Changing a nanobody against a Fis family regulator

The target is a Fis family transcriptional regulator from Catenovulum, possibly a single domain of it.

Target sequence: MNKKQIKKTEKQIIEQLTKVCHLALAQIEGFVWLTHKVNYDQLQSSLIVICVFDTQASASQAQLKQQQITLKDWIVEHLKTVNICLNKPDKQIKLDNEQACEKQHQGNWHARISQL

Starting nanobody, numbered sequentially along the chain: QVQLVESGGGLVQAGGSLRLSCAASRRTDDINAMAWFRQAPGKEREFVAKIYIVTGYATYGDSVKGRFTISRDNAEYLVYLQMDSLKPEDTAVYYCAAVRLGYAPGGVGDYNYWGQGTQVTVSS

In silico complex, binder last:
Amino acid sequence: MNKKQIKKTEKQIIEQLTKVCHLALAQIEGFVWLTHKVNYDQLQSSLIVICVFDTQASASQAQLKQQQITLKDWIVEHLKTVNICLNKPDKQIKLDNEQACEKQHQGNWHARISQL
Amino acid sequence: QVQLVESGGGLVQAGGSLRLSCAASRRTDDINAMAWFRQAPGKEREFVAKIYIVTGYATYGDSVKGRFTISRDNAEYLVYLQMDSLKPEDTAVYYCAAVRLGYAPGGVGDYNYWGQGTQVTVSS
């Protein structure tokens, strides 16, 4: 992709994932934020969305309540509105939590996300 | 876009308390976290505390854990840092910072918006 296409696509991803974040903050207990990682040479296979919970316990409870499916569905639906279709949503959408980052990366999310 | 203004800095004796405030502009609906950093003369900027705006979940740097408390007032778009049991080594310029949604709330380089700083001086 050229620089103009990359800037437009990045803006679209942020706008759509911001909408998902607002839904999750309103409806999913313990959810605190989300972010993405992408290689624009392989957009649909490389795009990863990380959904972050405050604690390991709240992330585990979200999985027990199958709220990772709700998050997946919201992310897939919103990205589809900007013509982004994830190749493997179950592998490209990940749950994480602040407690794990504190223990393993001293709270450094940049370091933790770069290992993905 | 988002402007941050710190207040509440000053001179305090060791063992005392101080409360810092950070006011954010009314366009904060895309902010996922706000934080305090500090920088003493000749030292690198150090993480102090962060708070997630919607949930109120907070984390602290090791040097202030148990003595400092970060909190929020969403109705007033304010974040506070209550500093108790102050020590001379807490003397620094304290900066408020914020990170937008879609960015990781990590170290200094990950924060999108910064205040001008407020001086805190703890005398022995």

All structures and binding outcomes here are computer predictions, not measurements.

1. Q: In the binder, N32 rests on target W33, and CDR3's Y103 grazes target W33 and T35. Is N32L/Y103S a weaker or stronger partner than the start? A: Stronger, the model predicts, and both changes stay. L32 keeps the W33 contact, and the backbone of S103 hydrogen-bonds to T35. The pose shifts, bringing binder V54 and T55 against target H22 and L25 but breaking binder K50's salt bridge to target E98. The smaller serine may let CDR3 settle closer, though neither change is tested alone.

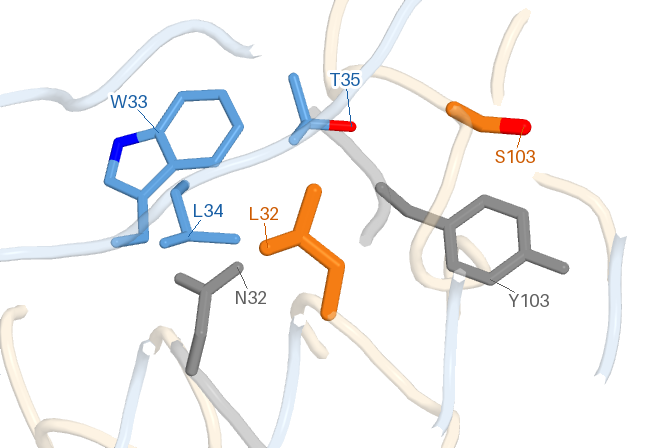
N32L/Y103S beside target W33, L34 and T35, with old side chains gray, new ones orange and target residues blue. Here and below, any dashes link polar atoms that lie close in one sampled model; the text goes by what most predictions agree on, which may be fewer bonds.

2. Q: Binder S103 has that backbone bond, while P105 lies against target W33 and W109 and makes backbone bonds with target W109 and H110. How should S103N/P105G rank against the best design so far? A: Far below it in predicted binding. The pose moves, N103 only brushes the target, and G105 has no steady contact. Trading rigid proline for flexible glycine may loosen the loop.

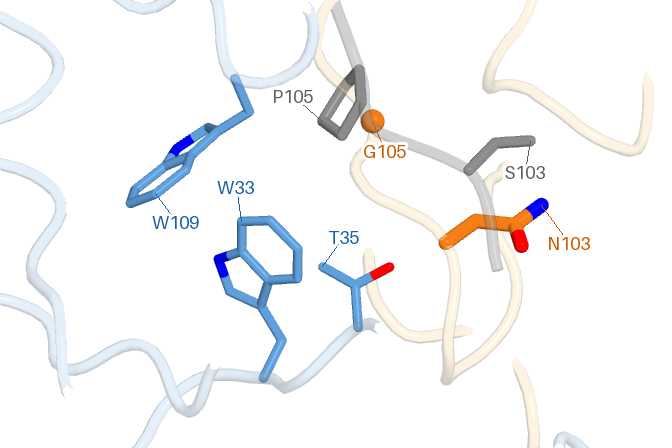
S103N/P105G with target W33, T35 and W109.

3. Q: Binder T55, in CDR2, touches target L25 and V32 and hydrogen-bonds to the V32 backbone; binder D110 meets target H110. Is T55I/D110N predicted to be an improvement? A: Yes, a large one, and both changes are carried forward. I55 and N110 keep the same neighbours, although isoleucine cannot make the hydroxyl's bond. Binder K50 gains a bond to the target G107 backbone, and binder A104 meets target W33. Shedding a charge at the interface may help, but these contacts do not explain so large a gain.

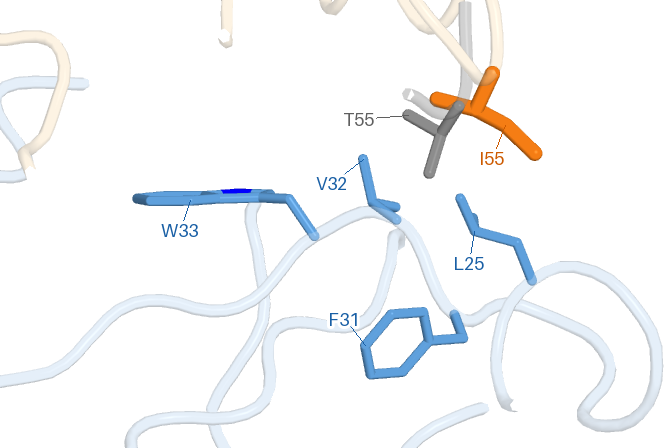
T55I among target L25, F31, V32 and W33.

4. Q: Binder P105 sits against target W33 and W109, and binder N110 against target H110. Would swapping in P105I/N110Y improve the design? A: No, a predicted setback. In a shifted pose, I105 reaches target I14, L17, T18 and L34, with backbone bonds to target T35 and H36, while Y110 finds no lasting partner. The new nonpolar contacts apparently do not repay the loss of the old ones.

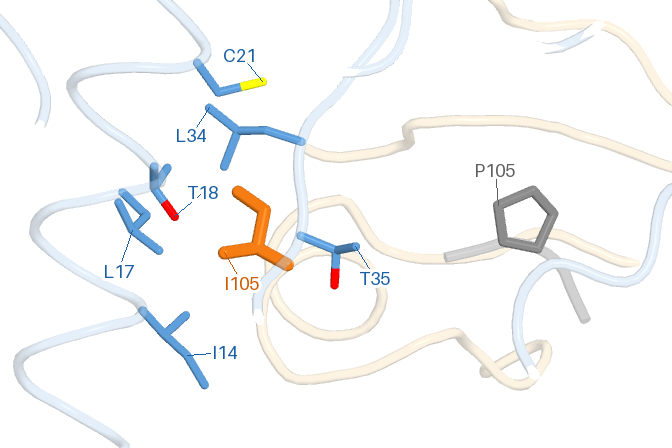
P105I near target I14, L17, T18 and L34, with the old binder laid onto the new pose.

5. Q: Binder S103 bonds through its backbone to target T35, and P105 through its own to target W109. Is S103D/P105F a weaker or stronger partner? A: Much weaker, by prediction. The binder moves, putting F105 against target I14, L17 and L34 through H36, and D103 loses steady contact. Again the proline's site is vacated, and a charge at 103 may be costly to bury.

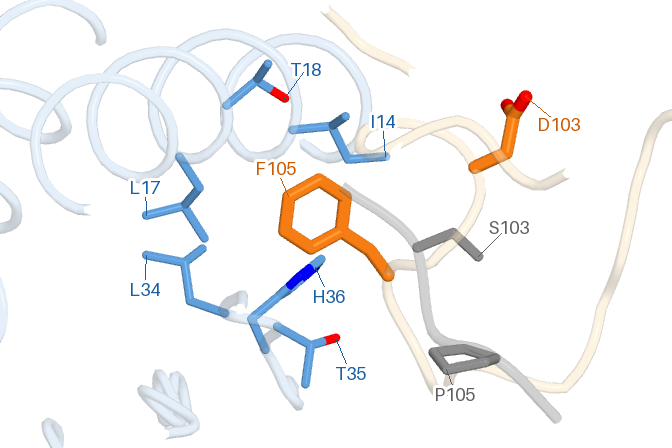
S103D/P105F near target I14, L17 and L34 to H36, with the old binder laid onto the new pose.

6. Q: Binder G102 makes a backbone bond to target T35, and G106 skims target N108, W109 and H110. Where should G102S/G106S rank? A: Far below the best design so far, as modelled. S102 keeps the bond and S106 hardly reaches H110, but the pose shifts and CDR2 loses target H22 and L25. The loop may need backbone angles that glycine adopts most easily.

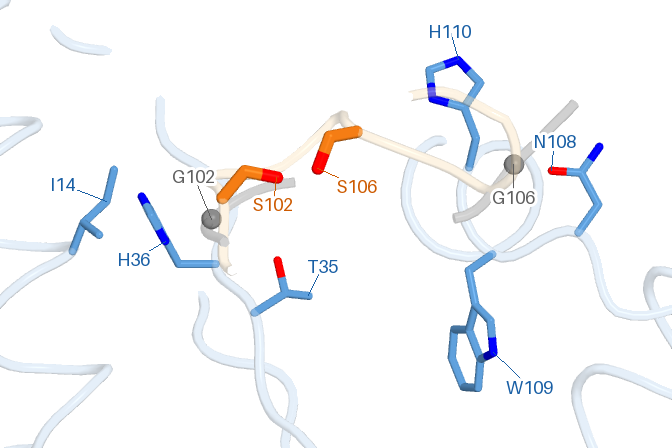
G102S/G106S with target T35, H36 and N108 to H110.

7. Q: Binder Y57 lies across target V32, D54 and E98, and S103 holds target T35. Is Y57V/S103T predicted to do better? A: No, it is a long step backward. The model cannot place this variant reliably, so there are no new contacts to read. Valine may be too short to cover the tyrosine's patch, or threonine's branch may crowd CDR3.

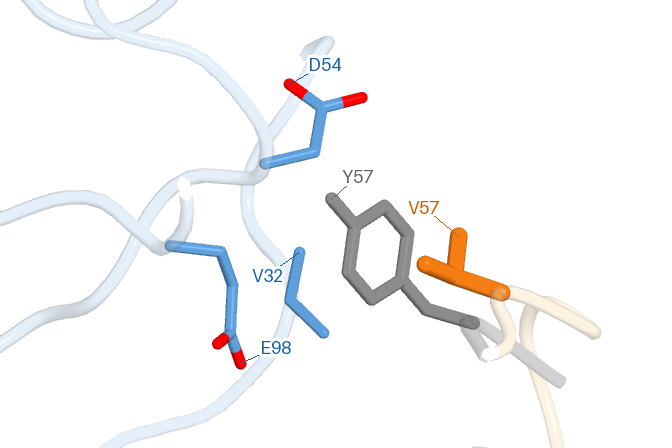
Y57V with target V32, D54 and E98.

8. Q: Binder Y52 contacts target V32, W33 and E98, hydrogen-bonding to the last two, while G106 has only glancing contact around target W109. Would Y52Q/G106L improve the design? A: No, a severe setback is predicted, with no trustworthy pose. Glutamine offers W33 less nonpolar surface, and leucine may distort the loop; either could be responsible.

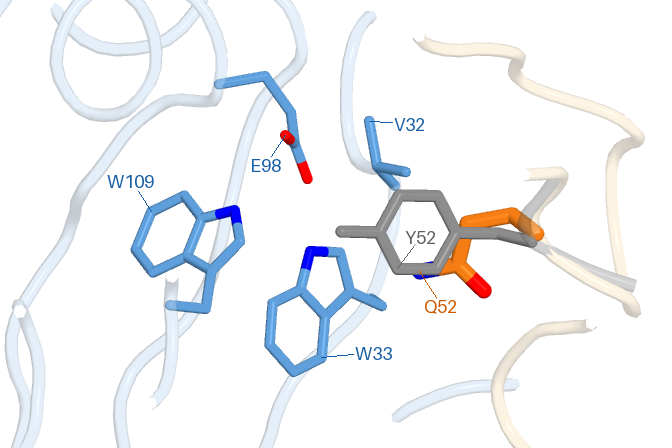
Y52Q near target V32, W33, E98 and W109, with the variant laid onto the earlier pose.

9. Q: Binder V54 nestles against target H22 and L25, and G106 remains at the edge of target N108 to H110. Is V54L/G106Y weaker or stronger? A: Far weaker, the calculation suggests. Y106 gains target W33, W109, H110 and I113, but the pose shifts, L54 keeps only L25, and binder I55 and Y57 each lose a contact. Added bulk in CDR3 may pull CDR2 out of position.

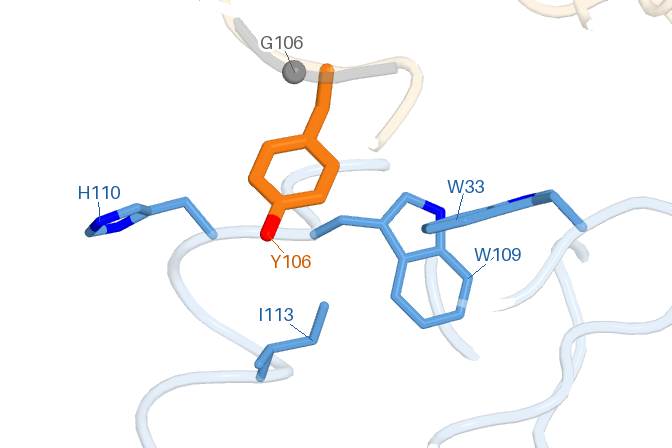
G106Y among target W33, W109, H110 and I113, with the old binder laid onto the new pose.

10. Q: Binder Y52 and P105 both touch target W33, with Y52 also bonding to target E98. How should Y52K/P105W rank? A: Far lower in predicted binding, and its placement is uncertain. Lysine could in principle pair with E98, but removing both rings that lie against W33 may cost more.

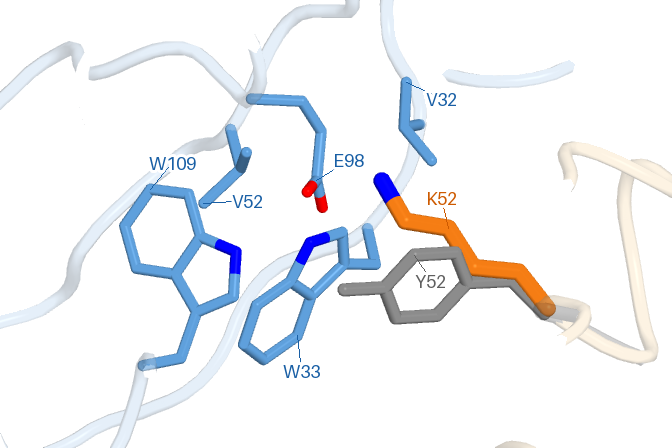
Y52K near target V32, W33, E98 and W109, with the variant laid onto the earlier pose.

11. Q: Binder I55 covers target L25 and V32, and T59 just reaches target E98. Is I55L/T59D a predicted improvement? A: No, it falls far behind, and no dependable complex emerges. Aspartate may repel E98, or leucine may fit poorly where the beta-branched threonine and isoleucine both sit.

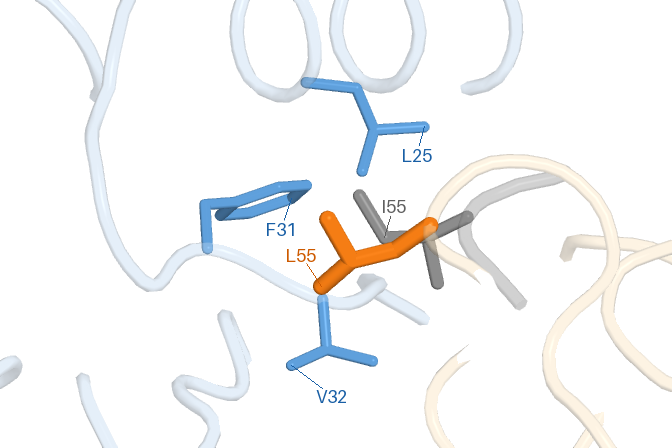
I55L beside target L25, F31 and V32.

12. Q: Back at target W33 and its neighbours, binder Y52 and P105 are still in place. Would swapping them for Y52W/P105L help? A: No, the model predicts a major setback and settles on no pose. Both replacements are hydrophobic, so the trouble may be their size or the loss of proline's backbone constraint.

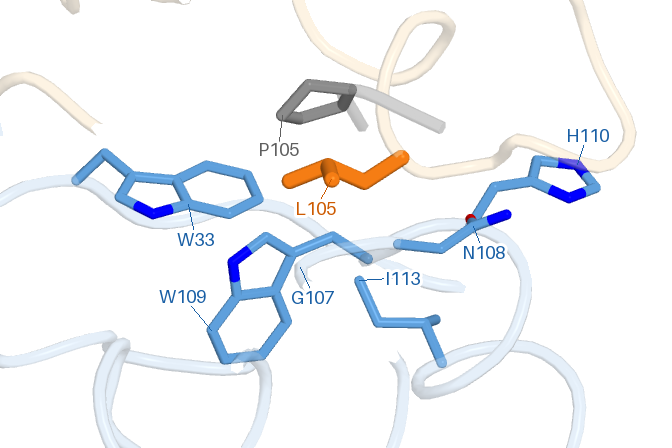
P105L near target W33, W109, H110 and I113, with the variant laid onto the earlier pose.

13. Q: Binder A104 tucks against target W33 and W109, with G106 lightly touching nearby. Is A104T/G106S a weaker or stronger partner? A: Much weaker, in the model. T104 keeps both contacts and bonds to target T35, while S106 bonds to the backbone of target W109 and H110. However, binder G102 loses its T35 bond and K50 its bond to target G107. The new hydrogen bonds may merely replace old ones while straining the loop.

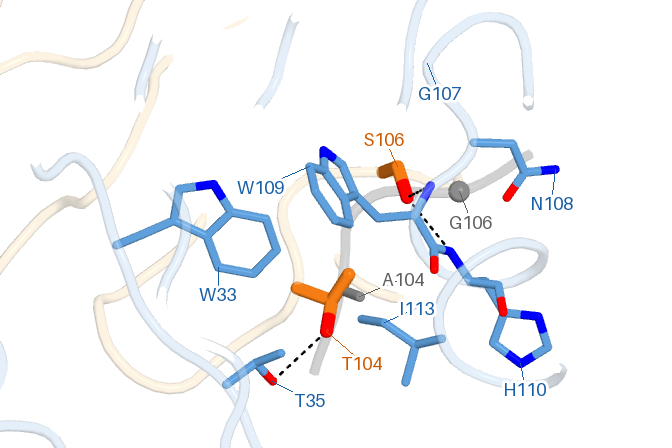
A104T/G106S with target W33, T35, W109 and H110.

14. Q: Binder I55 leans on target L25 and V32, and binder N110 on target H110. Where should I55T/N110G rank? A: Far below the best design so far, by prediction. T55 keeps both neighbours and regains its bond to the V32 backbone. G110 has no stable contact, and binder K50 lets go of target G107. Losing the side chain at 110 seems the likelier cause.

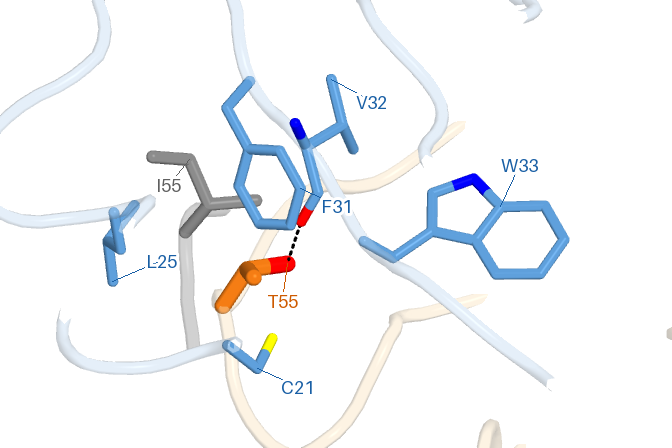
I55T with target L25, F31, V32 and W33.

15. Q: Binder Y57 spans target V32, D54 and E98, and A104 meets target W33 and W109. Is Y57H/A104V predicted to be an improvement? A: No, a large step backward, without a credible pose. Histidine may cover too little surface, and valine, like threonine, may be too bulky at 104.

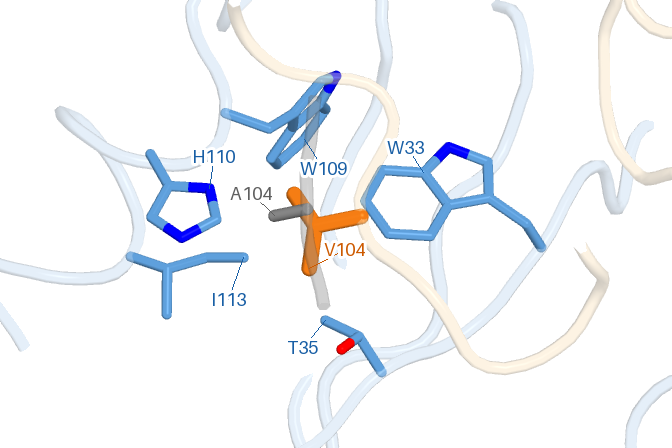
A104V among target W33, T35, W109 and I113.

16. Q: Binder I55 contacts target L25 and V32, while L101 scarcely reaches target I14 and T18. Would I55T/L101W improve the design? A: Yes, a predicted improvement, and both changes are kept. W101 lies against target I14, L17, L34, T35 and H36, and T55 again bonds to the V32 backbone. Binder V54 gains target T18 and C21, though Y52 loses target V32 and its bond to target W33. The large indole probably fills a mostly nonpolar site between helix and strand that leucine left open. T55 is evidently tolerable, adding to the suspicion of N110G in design 14.

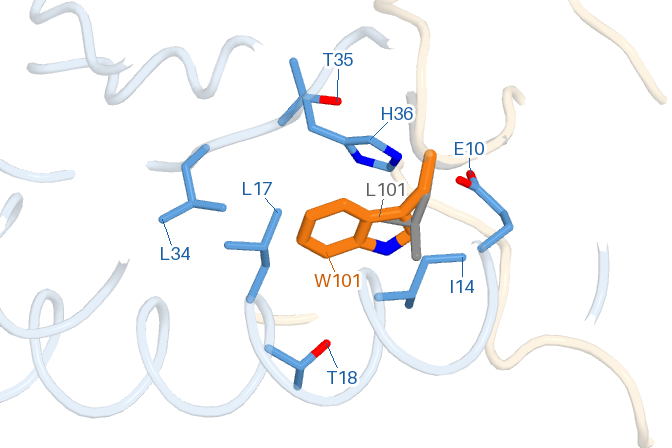
L101W among target I14, L17, L34, T35 and H36, with the old binder laid onto the new pose.

17. Q: Binder S103 still bonds to target T35, and G106 brushes target N108 and H110. Is S103I/G106L weaker or stronger? A: Weaker, according to the model. I103 touches target I113 and L106 touches H110, but the T35 bond goes, as do the contacts of binder A104 with target W109 and I113 and the backbone bond from P105 to W109. Larger side chains seem to displace the loop.

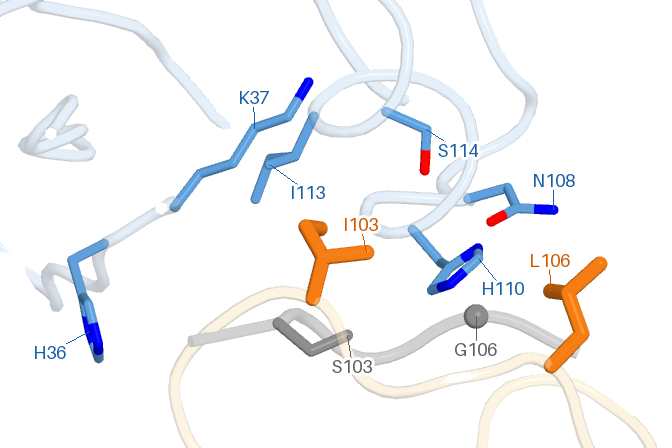
S103I/G106L near target H36, N108, H110 and I113.

18. Q: Binder Y52 now rests only on target W33, and V54 on target T18, C21 and H22. How should Y52I/V54I rank? A: About level in predicted binding, so neither change is adopted. Both isoleucines keep those contacts, and binder T55 picks up W33. In this pose, nonpolar surface at 52 seems enough without an aromatic ring.

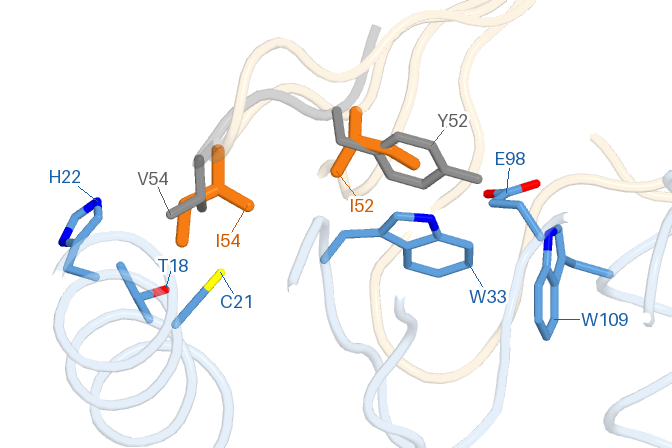
Y52I/V54I with target T18, C21, H22 and W33.

The overall best is design 16, predicted to bind far better than the start, with a confidently modelled interface. It carries N32L, L101W, Y103S and D110N, and position 55 is threonine once more.

Final sequence: QVQLVESGGGLVQAGGSLRLSCAASRRTDDILAMAWFRQAPGKEREFVAKIYIVTGYATYGDSVKGRFTISRDNAEYLVYLQMDSLKPEDTAVYYCAAVRWGSAPGGVGNYNYWGQGTQVTVSS

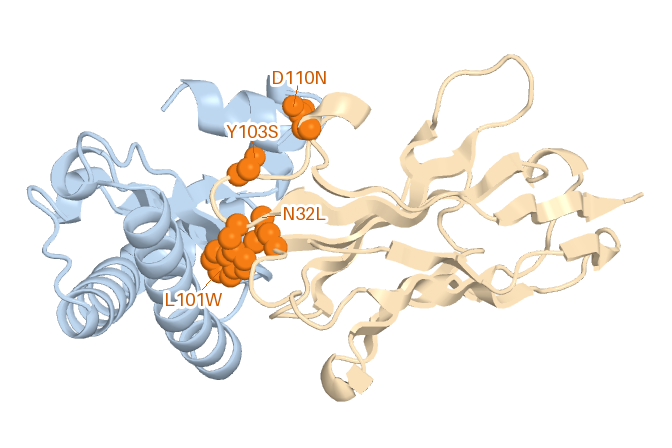
The final complex, with the target pale blue, the binder pale orange and side chains that differ from the start as orange spheres.

What does this target want? Since changes come in pairs, each preference is an inference. In CDR3, the predictions favor a large aromatic at binder 101, against target I14, L17 and L34 through H36. After it they favor the compact run G102, S103, A104, P105 and G106, which brings the backbone to target T35, W109 and H110. At binder 110 they favor a neutral polar side chain, asparagine, that can hydrogen-bond to target H110.

In CDR2, they favor tyrosine or isoleucine at 52 against target W33, valine or isoleucine at 54 against the target helix around C21, threonine or isoleucine at 55 against target L25 and V32, and tyrosine at 57 across target V32, W33 and E98. Binder L32 in CDR1 adds a contact with target T35.

They disfavor replacing the binder's proline at 105, enlarging positions 102 through 104 or 106, shrinking Y57, and perhaps placing an acid near target E98. Extra contacts that displace the CDR3 backbone are not expected to strengthen binding.